# Designing a minibinder against a DYW domain-containing protein

## The target and its site

The target is a DYW domain-containing protein from Pentapetalae, and the sequence used here may be one domain of it. DYW domains are best known from plant proteins that take part in RNA editing in organelles.

The site mixes greasy and charged surface. Strands supply W15, V21, I22, V98, I124 and F131, along with the charged residues E17, R24, R97 and R126. Loops around them add D95, N101, I129, R130, E135, S140 and W145.

The binder is an 89-residue minibinder. Its helix 2, its helix 3 and the loop between them make the contacts. Each candidate below carries one or more mutations and is compared with the working design, meaning the best one so far. All structures here are models, and every outcome is a computed estimate of how binding changes, not a laboratory measurement.

Target sequence: MMKKTGVCKNRGKSWVEFKGVIHRFKAGDRSHPETEAIYKVLEGLIQRIKLEGFTPVTELVLMDVSEEEKEENLNCHSEKLALAYGLLKTSPGTDIRVSKNLRICHDCHCWIKLVSRVLGRVIIVRDQIRFHQFEDGLCSCGDYW

Starting binder, the first working design: RELSREELRAEFRRLVAEAERRGLSAAEFRRVVEEFFREHMAEFNRLMEEFDDEDEESMRAMREENRLWFDMVEEAMRKLKELRRREAQ

The two are predicted to dock like this:
Amino acid sequence: MMKKTGVCKNRGKSWVEFKGVIHRFKAGDRSHPETEAIYKVLEGLIQRIKLEGFTPVTELVLMDVSEEEKEENLNCHSEKLALAYGLLKTSPGTDIRVSKNLRICHDCHCWIKLVSRVLGRVIIVRDQIRFHQFEDGLCSCGDYW
Amino acid sequence: RELSREELRAEFRRLVAEAERRGLSAAEFRRVVEEFFREHMAEFNRLMEEFDDEDEESMRAMREENRLWFDMVEEAMRKLKELRRREAQ
């Protein structure tokens, strides 16, 4: 039991491990010592993905919801921050491993697919339900998530 | 029933070896591996729910679990890539 308490106990959090250290991110997190570099990478990725034709659909139409839903919107960014840190710290040819405590949202799933193609990187995301490997614009889940 | 990390890893390796022996296609292998992960994910998710990122012992446990699971996933994905390559020939 029960779901209403789940809102109190869980905000979207994502983790990456680099050189034996786990780095945690929540939505909108600016507490990391390298936060400026992380956001620079993230903003650069957002622009590159936009050039590939990506449009953040859910973020544009969720305005019919409360401030609590705005917080849920922010939770969709934790895996993007974790991914940006992974890109900042790892060399090309190294897979990026991201863990998330909630199910990855549709927007982030599509976004990460494109990141994998644009950068030629393999990205593996473990979410609440399953593992997703993103490579060359495709996900191992066959988009059945 | 819960398996130890070593038992889970060994079971996964047997799964991959069996798939190779049976000559599964890439699609069949993916389905078998997804079912294996789904079958064992509930136990891992309970650890994720109990995870305390302010506790060093909890951080250590999470690191060990992530390494185990990501290692298995990467092995599966390498096998899938190999199978896809063979099928393209």

## From N10 to Q133

The first candidate is E49D + K81R. In the working design, E49 on helix 2 hydrogen-bonds to the target's N10, and K81 on helix 3 forms a salt bridge with the target's E135.

Next to the working design, this variant is predicted to bind the target equally well, so the working design stays as it is. D49 now hydrogen-bonds to N101 instead of N10, while R81 loses the salt bridge and only grazes Q133. Both mutations preserve charge, which may be why so little changes.

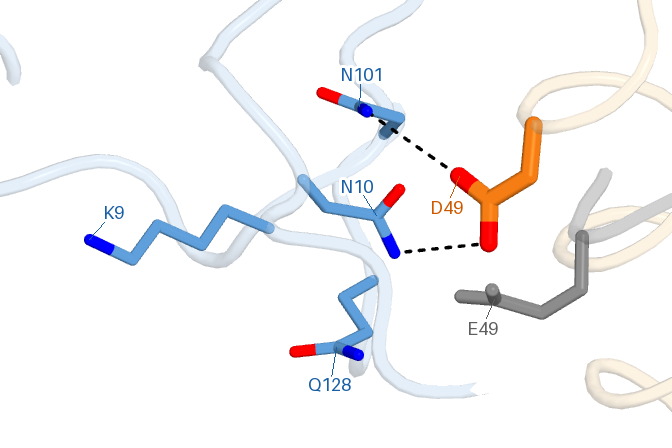
Close-up of E49D, with the old side chain in gray, the new one in orange and target residues K9, N10, N101 and Q128 in blue. Throughout, dashed lines are the polar contacts of just the one model drawn; the text goes by what most predictions agree on, which may be fewer bonds.

The next candidate, V73M + M77A, changes two helix 3 residues. V73 packs against the target's F131, and M77 covers Q133 and S140.

The variant's affinity for the target is estimated to be lower than that of the working design, and neither mutation is kept. M73 reaches I124, F131 and Q133, but A77 has only a slight contact with Q133. The small alanine probably gives up useful surface, though the pair does not show how much each mutation matters.

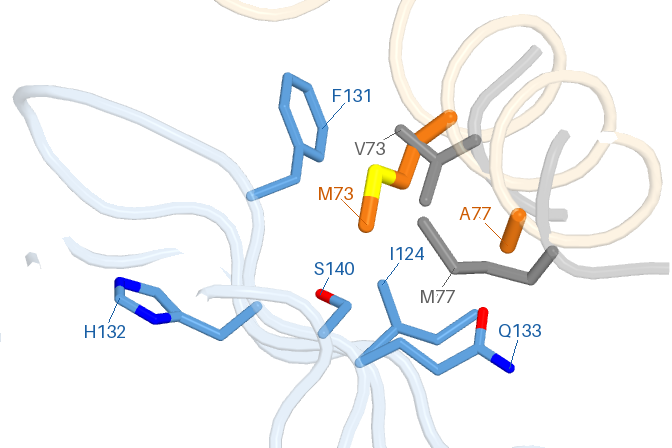
Close-up of V73M and M77A beside target residues I124, F131, H132, Q133 and S140.

## The patch from R97 to R126

M41Q + F70L touches both helices. M41 on helix 2 packs on the target's I129 and R130. F70 on helix 3 sits against R97, V98, I124 and R126, a patch of aliphatic side chains and arginines.

If this pair is introduced into the binder, binding is predicted to weaken, and the working design is unchanged. The model gives no pose reliable enough to read new contacts from. One mutation swaps a greasy side chain for a polar one and the other removes an aromatic ring. Either could plausibly cost binding.

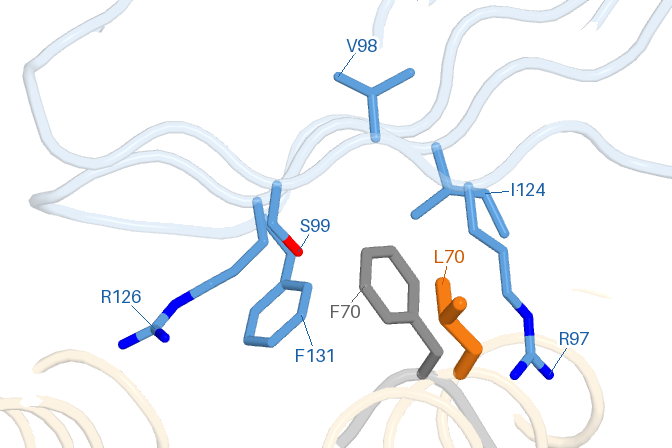
Close-up of F70L, laid onto the earlier design's pose, with target residues R97, V98, S99, I124, R126 and F131.

F70P changes the same helix 3 position alone, replacing the phenylalanine that packs on R97, V98, I124 and R126.

With F70P, the binder likely ranks below the working design, which carries on. The new contacts cannot be read with confidence. Proline fits poorly inside a helix and has no aromatic ring, so a loss here is unsurprising.

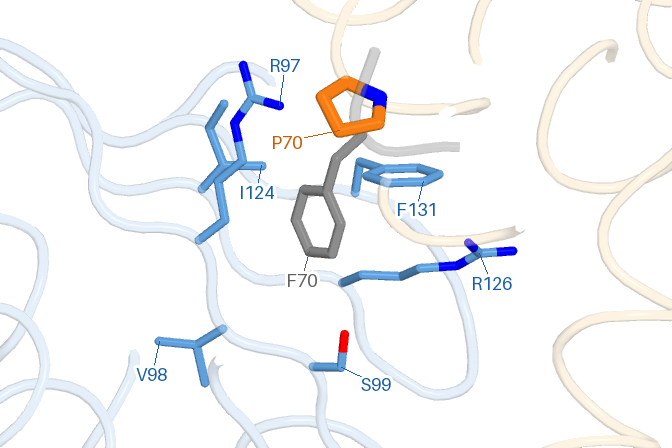
Close-up of F70P with target residues R97, V98, S99, I124, R126 and F131.

R30K + F70N pairs that position with one on helix 2. R30 hydrogen-bonds to the backbone of the target's S140, and F70 makes the packing contacts already described.

The predicted effect on binding is strongly unfavorable, and both mutations are dropped. Again the pose is too uncertain to list contacts. R30K keeps the positive charge, whereas F70N puts a small polar group where a large aromatic one was, so the second change is the likelier cause, though the pair does not prove it.

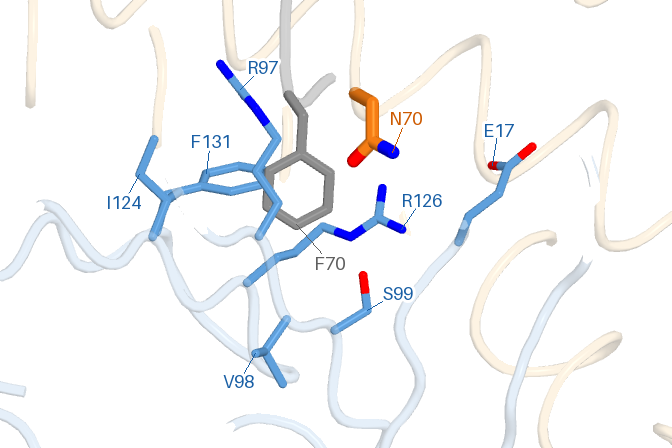
Close-up of F70N with target residues E17, R97, V98, S99, I124, R126 and F131.

## R130 and the charged strands

E34L is a single mutation on helix 2. E34 has only a slight contact with the target's R130.

Next to the working design, the E34L variant is predicted to bind the target worse, so E34 stays. No dependable new contacts emerge. Leucine removes a negative charge near an arginine, which may explain the loss even though the original contact looks minor.

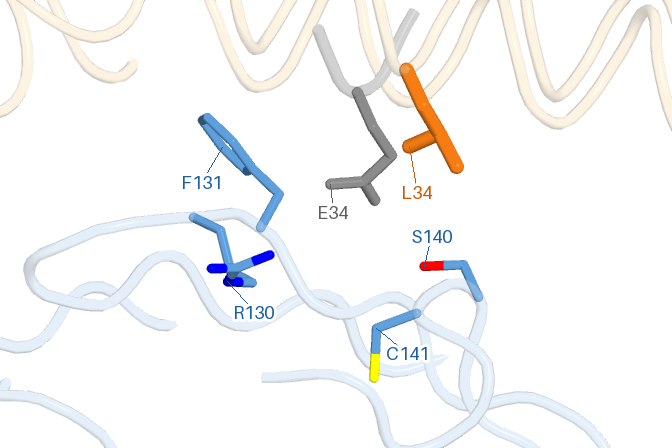
Close-up of E34L near target residues R130, F131, S140 and C141.

R67A + F70E + E74R changes three helix 3 residues. R67 packs on the target's E17 and forms a salt bridge with it. F70 fills the patch from R97 to R126. E74 forms a salt bridge with R97 and packs on I124, although it also lies close to the like-charged D95.

The variant's affinity is estimated to be far lower than that of the working design, which is retained. The modelled interface is too unsettled to interpret residue by residue. The mutations remove the charge paired with E17 and reverse the one paired with R97, a likely source of trouble, but their shares cannot be separated from that of F70E.

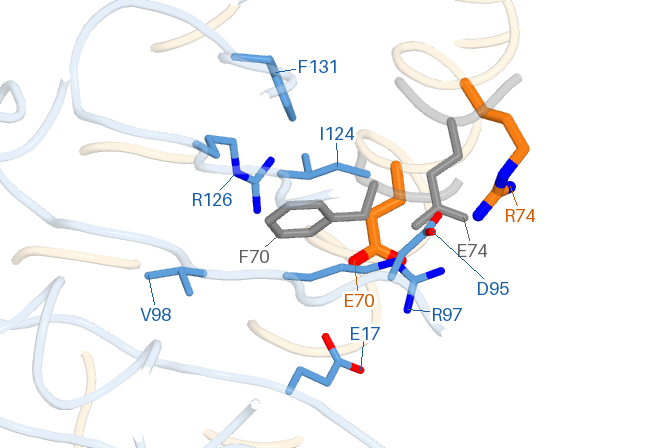
Close-up of F70E and E74R with target residues E17, D95, R97, V98, I124, R126 and F131.

## Q133 and F131

M77N returns to the helix 3 residue that packs on the target's Q133 and S140, this time alone.

If M77N is introduced into the binder, binding is predicted to stay about the same, and the working design keeps its methionine. N77 packs on Q133 and hydrogen-bonds to it, but no longer touches S140. The new polar contact probably offsets the lost packing.

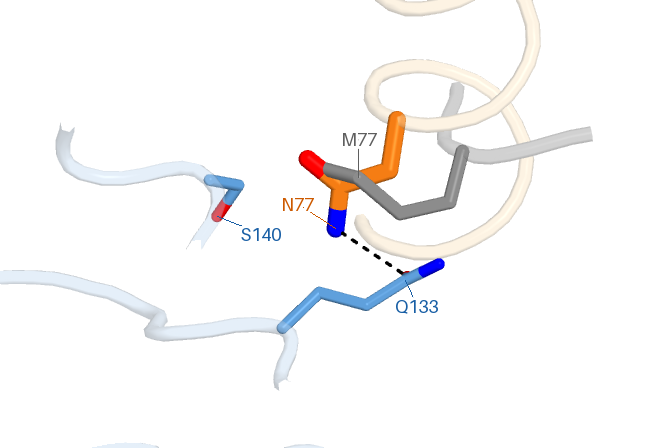
Close-up of M77N with target residues Q133 and S140.

F37L is a single mutation on helix 2, where F37 packs on the target's F131.

With F37L, the binder likely ranks above the working design, and the mutation is carried forward. L37 still packs on F131. Elsewhere, M62 gains contact with W15 and N66 with I22, while M41 loses I129. The smaller leucine may simply fit better, but the contacts do not settle the reason.

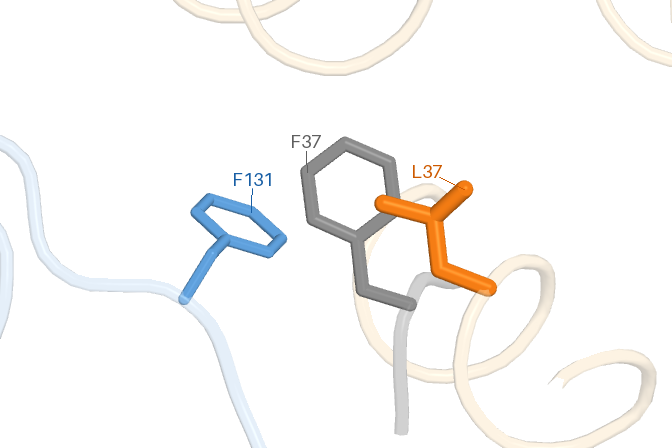
Close-up of F37L packed against target residue F131.

## Across the patch to S140

R38E + F70Y + E74I is built on the design carrying L37. R38 only brushes the target's I129, F70 packs on R97, V98, I124 and R126, and E74 holds its salt bridge with R97 while packing on I124.

The predicted effect on binding is strongly unfavorable, and none of the three is kept. Y70 hydrogen-bonds to S99 and to the backbone of V98 and S99, but of its former packing only R97 remains. I74 packs on R97, and E38 still just brushes I129. Isoleucine cannot replace a salt bridge, which probably contributes, though the three effects are entangled.

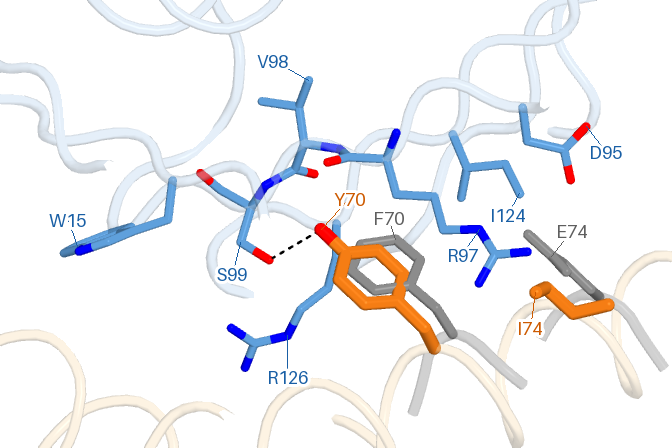
Close-up of F70Y and E74I with target residues W15, D95, R97, V98, S99, I124 and R126.

R30E + M77L alters one residue on each helix. R30 hydrogen-bonds to the backbone of the target's S140, and M77 now packs on F131, Q133 and S140.

Next to the working design, this variant is predicted to bind the target worse, so R30 and M77 remain. E30 finds no lasting partner on the target, and L77 keeps only Q133. M41 gains R130 and M48 gains S99, while M59 loses V21. The loss of both contacts with S140 is a reasonable explanation.

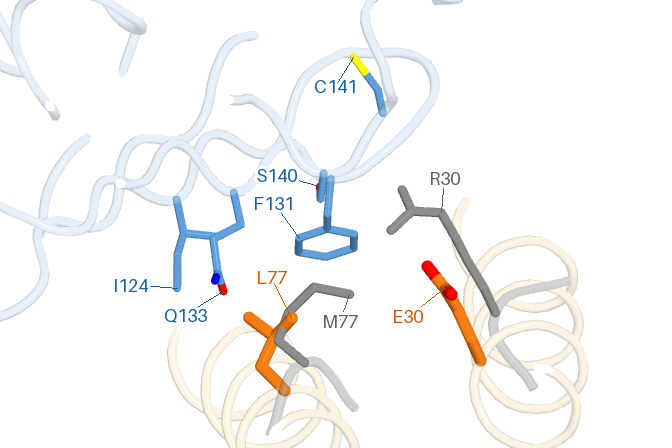
Close-up of M77L and R30E with target residues I124, F131, Q133, S140 and C141.

F70A trims the helix 3 phenylalanine, which packs on R97, V98, I124 and R126, down to a methyl group. Nothing else changes.

The F70A variant's affinity is estimated to be far lower than that of the working design, which keeps F70. No new contacts can be assigned with confidence. Losing a large aromatic side chain from this patch is the likely reason.

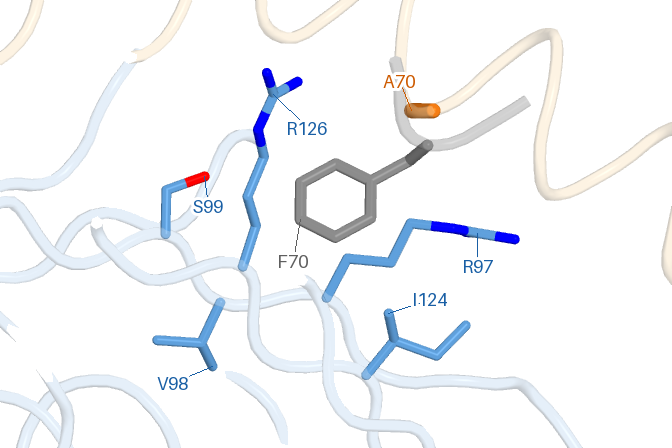
Close-up of F70A with target residues R97, V98, S99, I124 and R126.

R30Y + F44L changes two helix 2 residues. R30 hydrogen-bonds to the backbone of S140, and F44 packs on the target's S99 and R126.

If both are introduced into the binder, binding is predicted to improve, and both join the working design. Y30 packs on F131 and S140, while L44 keeps R126 but drops S99. M41 gains I129 and R130, E74 gains a contact with D95, and N66 loses I22. Tyrosine's aromatic surface plausibly helps beside F131, but the credit cannot be divided between the two mutations.

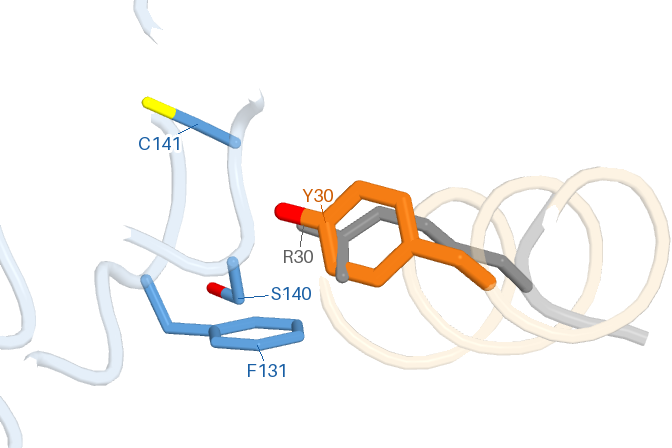
Close-up of R30Y with target residues F131, S140 and C141.

## W15, N101 and the F131 side

M48L + D53Q + R84T spans helix 2, the loop and helix 3. M48 packs on the target's W15, K100 and N101. D53 lies near R24 with little contact, and R84 has no steady partner.

With these mutations, the binder likely ranks below the working design, and none is adopted. L48 retains only W15, Q53 still just grazes R24, and T84 remains without a contact. M41 also loses I129, and E74 loses D95. Leucine's shorter side chain may cover less surface than methionine, but the loss of D53's charge could matter too.

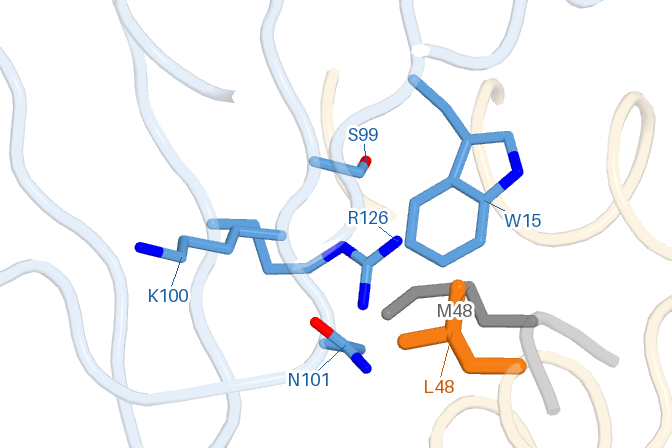
Close-up of M48L with target residues W15, S99, K100, N101 and R126.

E34Q + N45F + F51Y also spans helix 2 and the loop. E34 now forms a salt bridge with the target's R130 and packs on F131. N45 hydrogen-bonds to R126. F51 packs on W15, I22 and R24, and its backbone hydrogen-bonds to R24.

The predicted effect on binding is unfavorable, and the working design stands. Q34 packs on R130 and F131 and hydrogen-bonds to the backbone of F131. F45 packs on W15, N101 and Q128, while Y51 keeps I22 and R24. M41 loses I129 and R130, and M59 loses I22. Several contacts are gained, so the likely cost lies in the lost salt bridge and the lost hydrogen bond to R126, though no one mutation can be singled out.

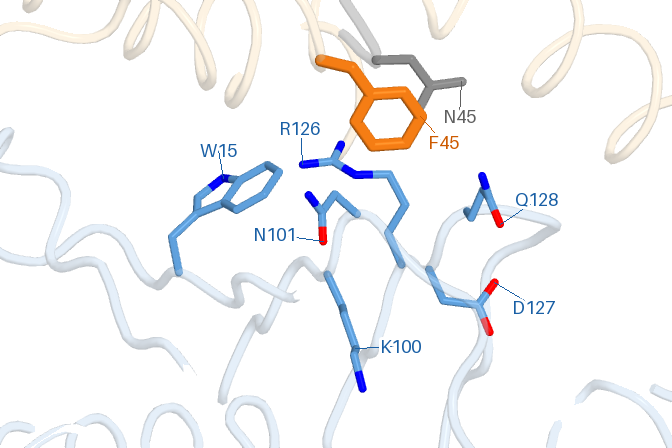
Close-up of N45F with target residues W15, K100, N101, R126, D127 and Q128.

W69Q + V73A + R84K changes three helix 3 residues. W69 packs on the target's R126, V73 packs on I124 and F131, and R84 makes no steady contact.

Next to the working design, this variant is predicted to bind the target better, and all three mutations are carried forward. Q69 only grazes R126 and F131, A73 keeps F131, and K84 packs on Y144. M41 gains F131, L44 gains W15, and N45 hydrogen-bonds to the backbone of N101. Y30 loses F131 and S140, and F51 loses W15. The smaller side chains at 69 and 73 may let the helix sit more comfortably, but the contacts alone do not explain the gain.

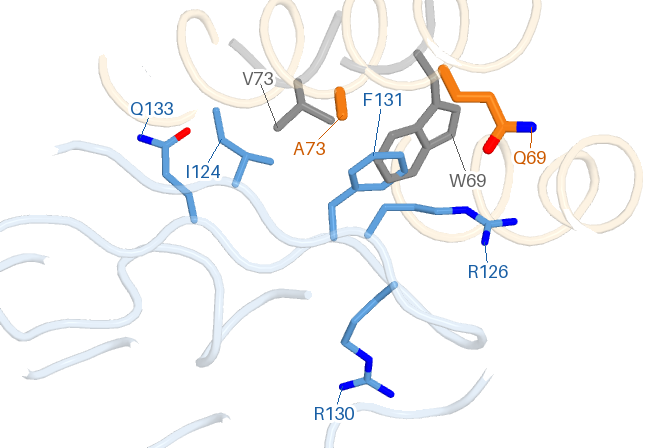
Close-up of V73A and W69Q with target residues I124, R126, R130, F131 and Q133.

## The finished complex

That last candidate is the best design overall. It combines R30Y, F37L, F44L, W69Q, V73A and R84K, and is predicted to bind far better than the starting binder. Its modelled interface is confident, with Y30, E34 and M77 now all packing on the target's W145.

Final binder: RELSREELRAEFRRLVAEAERRGLSAAEFYRVVEEFLREHMAELNRLMEEFDDEDEESMRAMREENRLQFDMAEEAMRKLKELKRREAQ

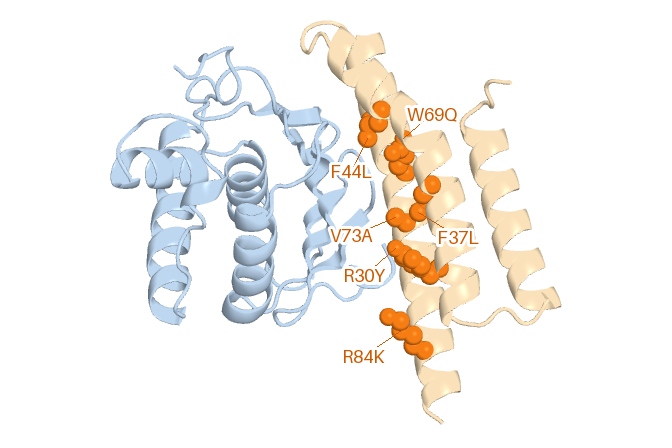
The whole final complex, with the target in pale blue, the binder in pale orange and the side chains that differ from the start shown as orange spheres.

## What this target wants from a binder

The predictions most clearly favor phenylalanine at binder position 70, against the target's R97, V98, I124 and R126. Leucine, proline, asparagine, glutamate, tyrosine and alanine all rank lower there. Proline and alanine do so as single mutations; the others come with companions. Small, polar or charged replacements are best avoided.

Around that residue, the predictions favor matching charges: R67 with E17, E74 with R97, and E34 with R130. Only E34L tests one of these alone. The evidence for R67 and E74 comes from candidates that also change F70, so it is weaker.

Near F131, leucine at 37 is favored over phenylalanine, and this is a clean single-mutation result. Tyrosine at 30, leucine at 44, glutamine at 69 and alanine at 73 all belong to improved combinations, so their separate worth is unknown. Bigger is not reliably better on this side.

Position 77 tolerates methionine or asparagine about equally against Q133, while alanine and leucine appear only in weaker combinations. M48 and N45, near W15, N101 and R126, look worth keeping, with the same caution. Positions 49 and 81 seem forgiving when charge is preserved.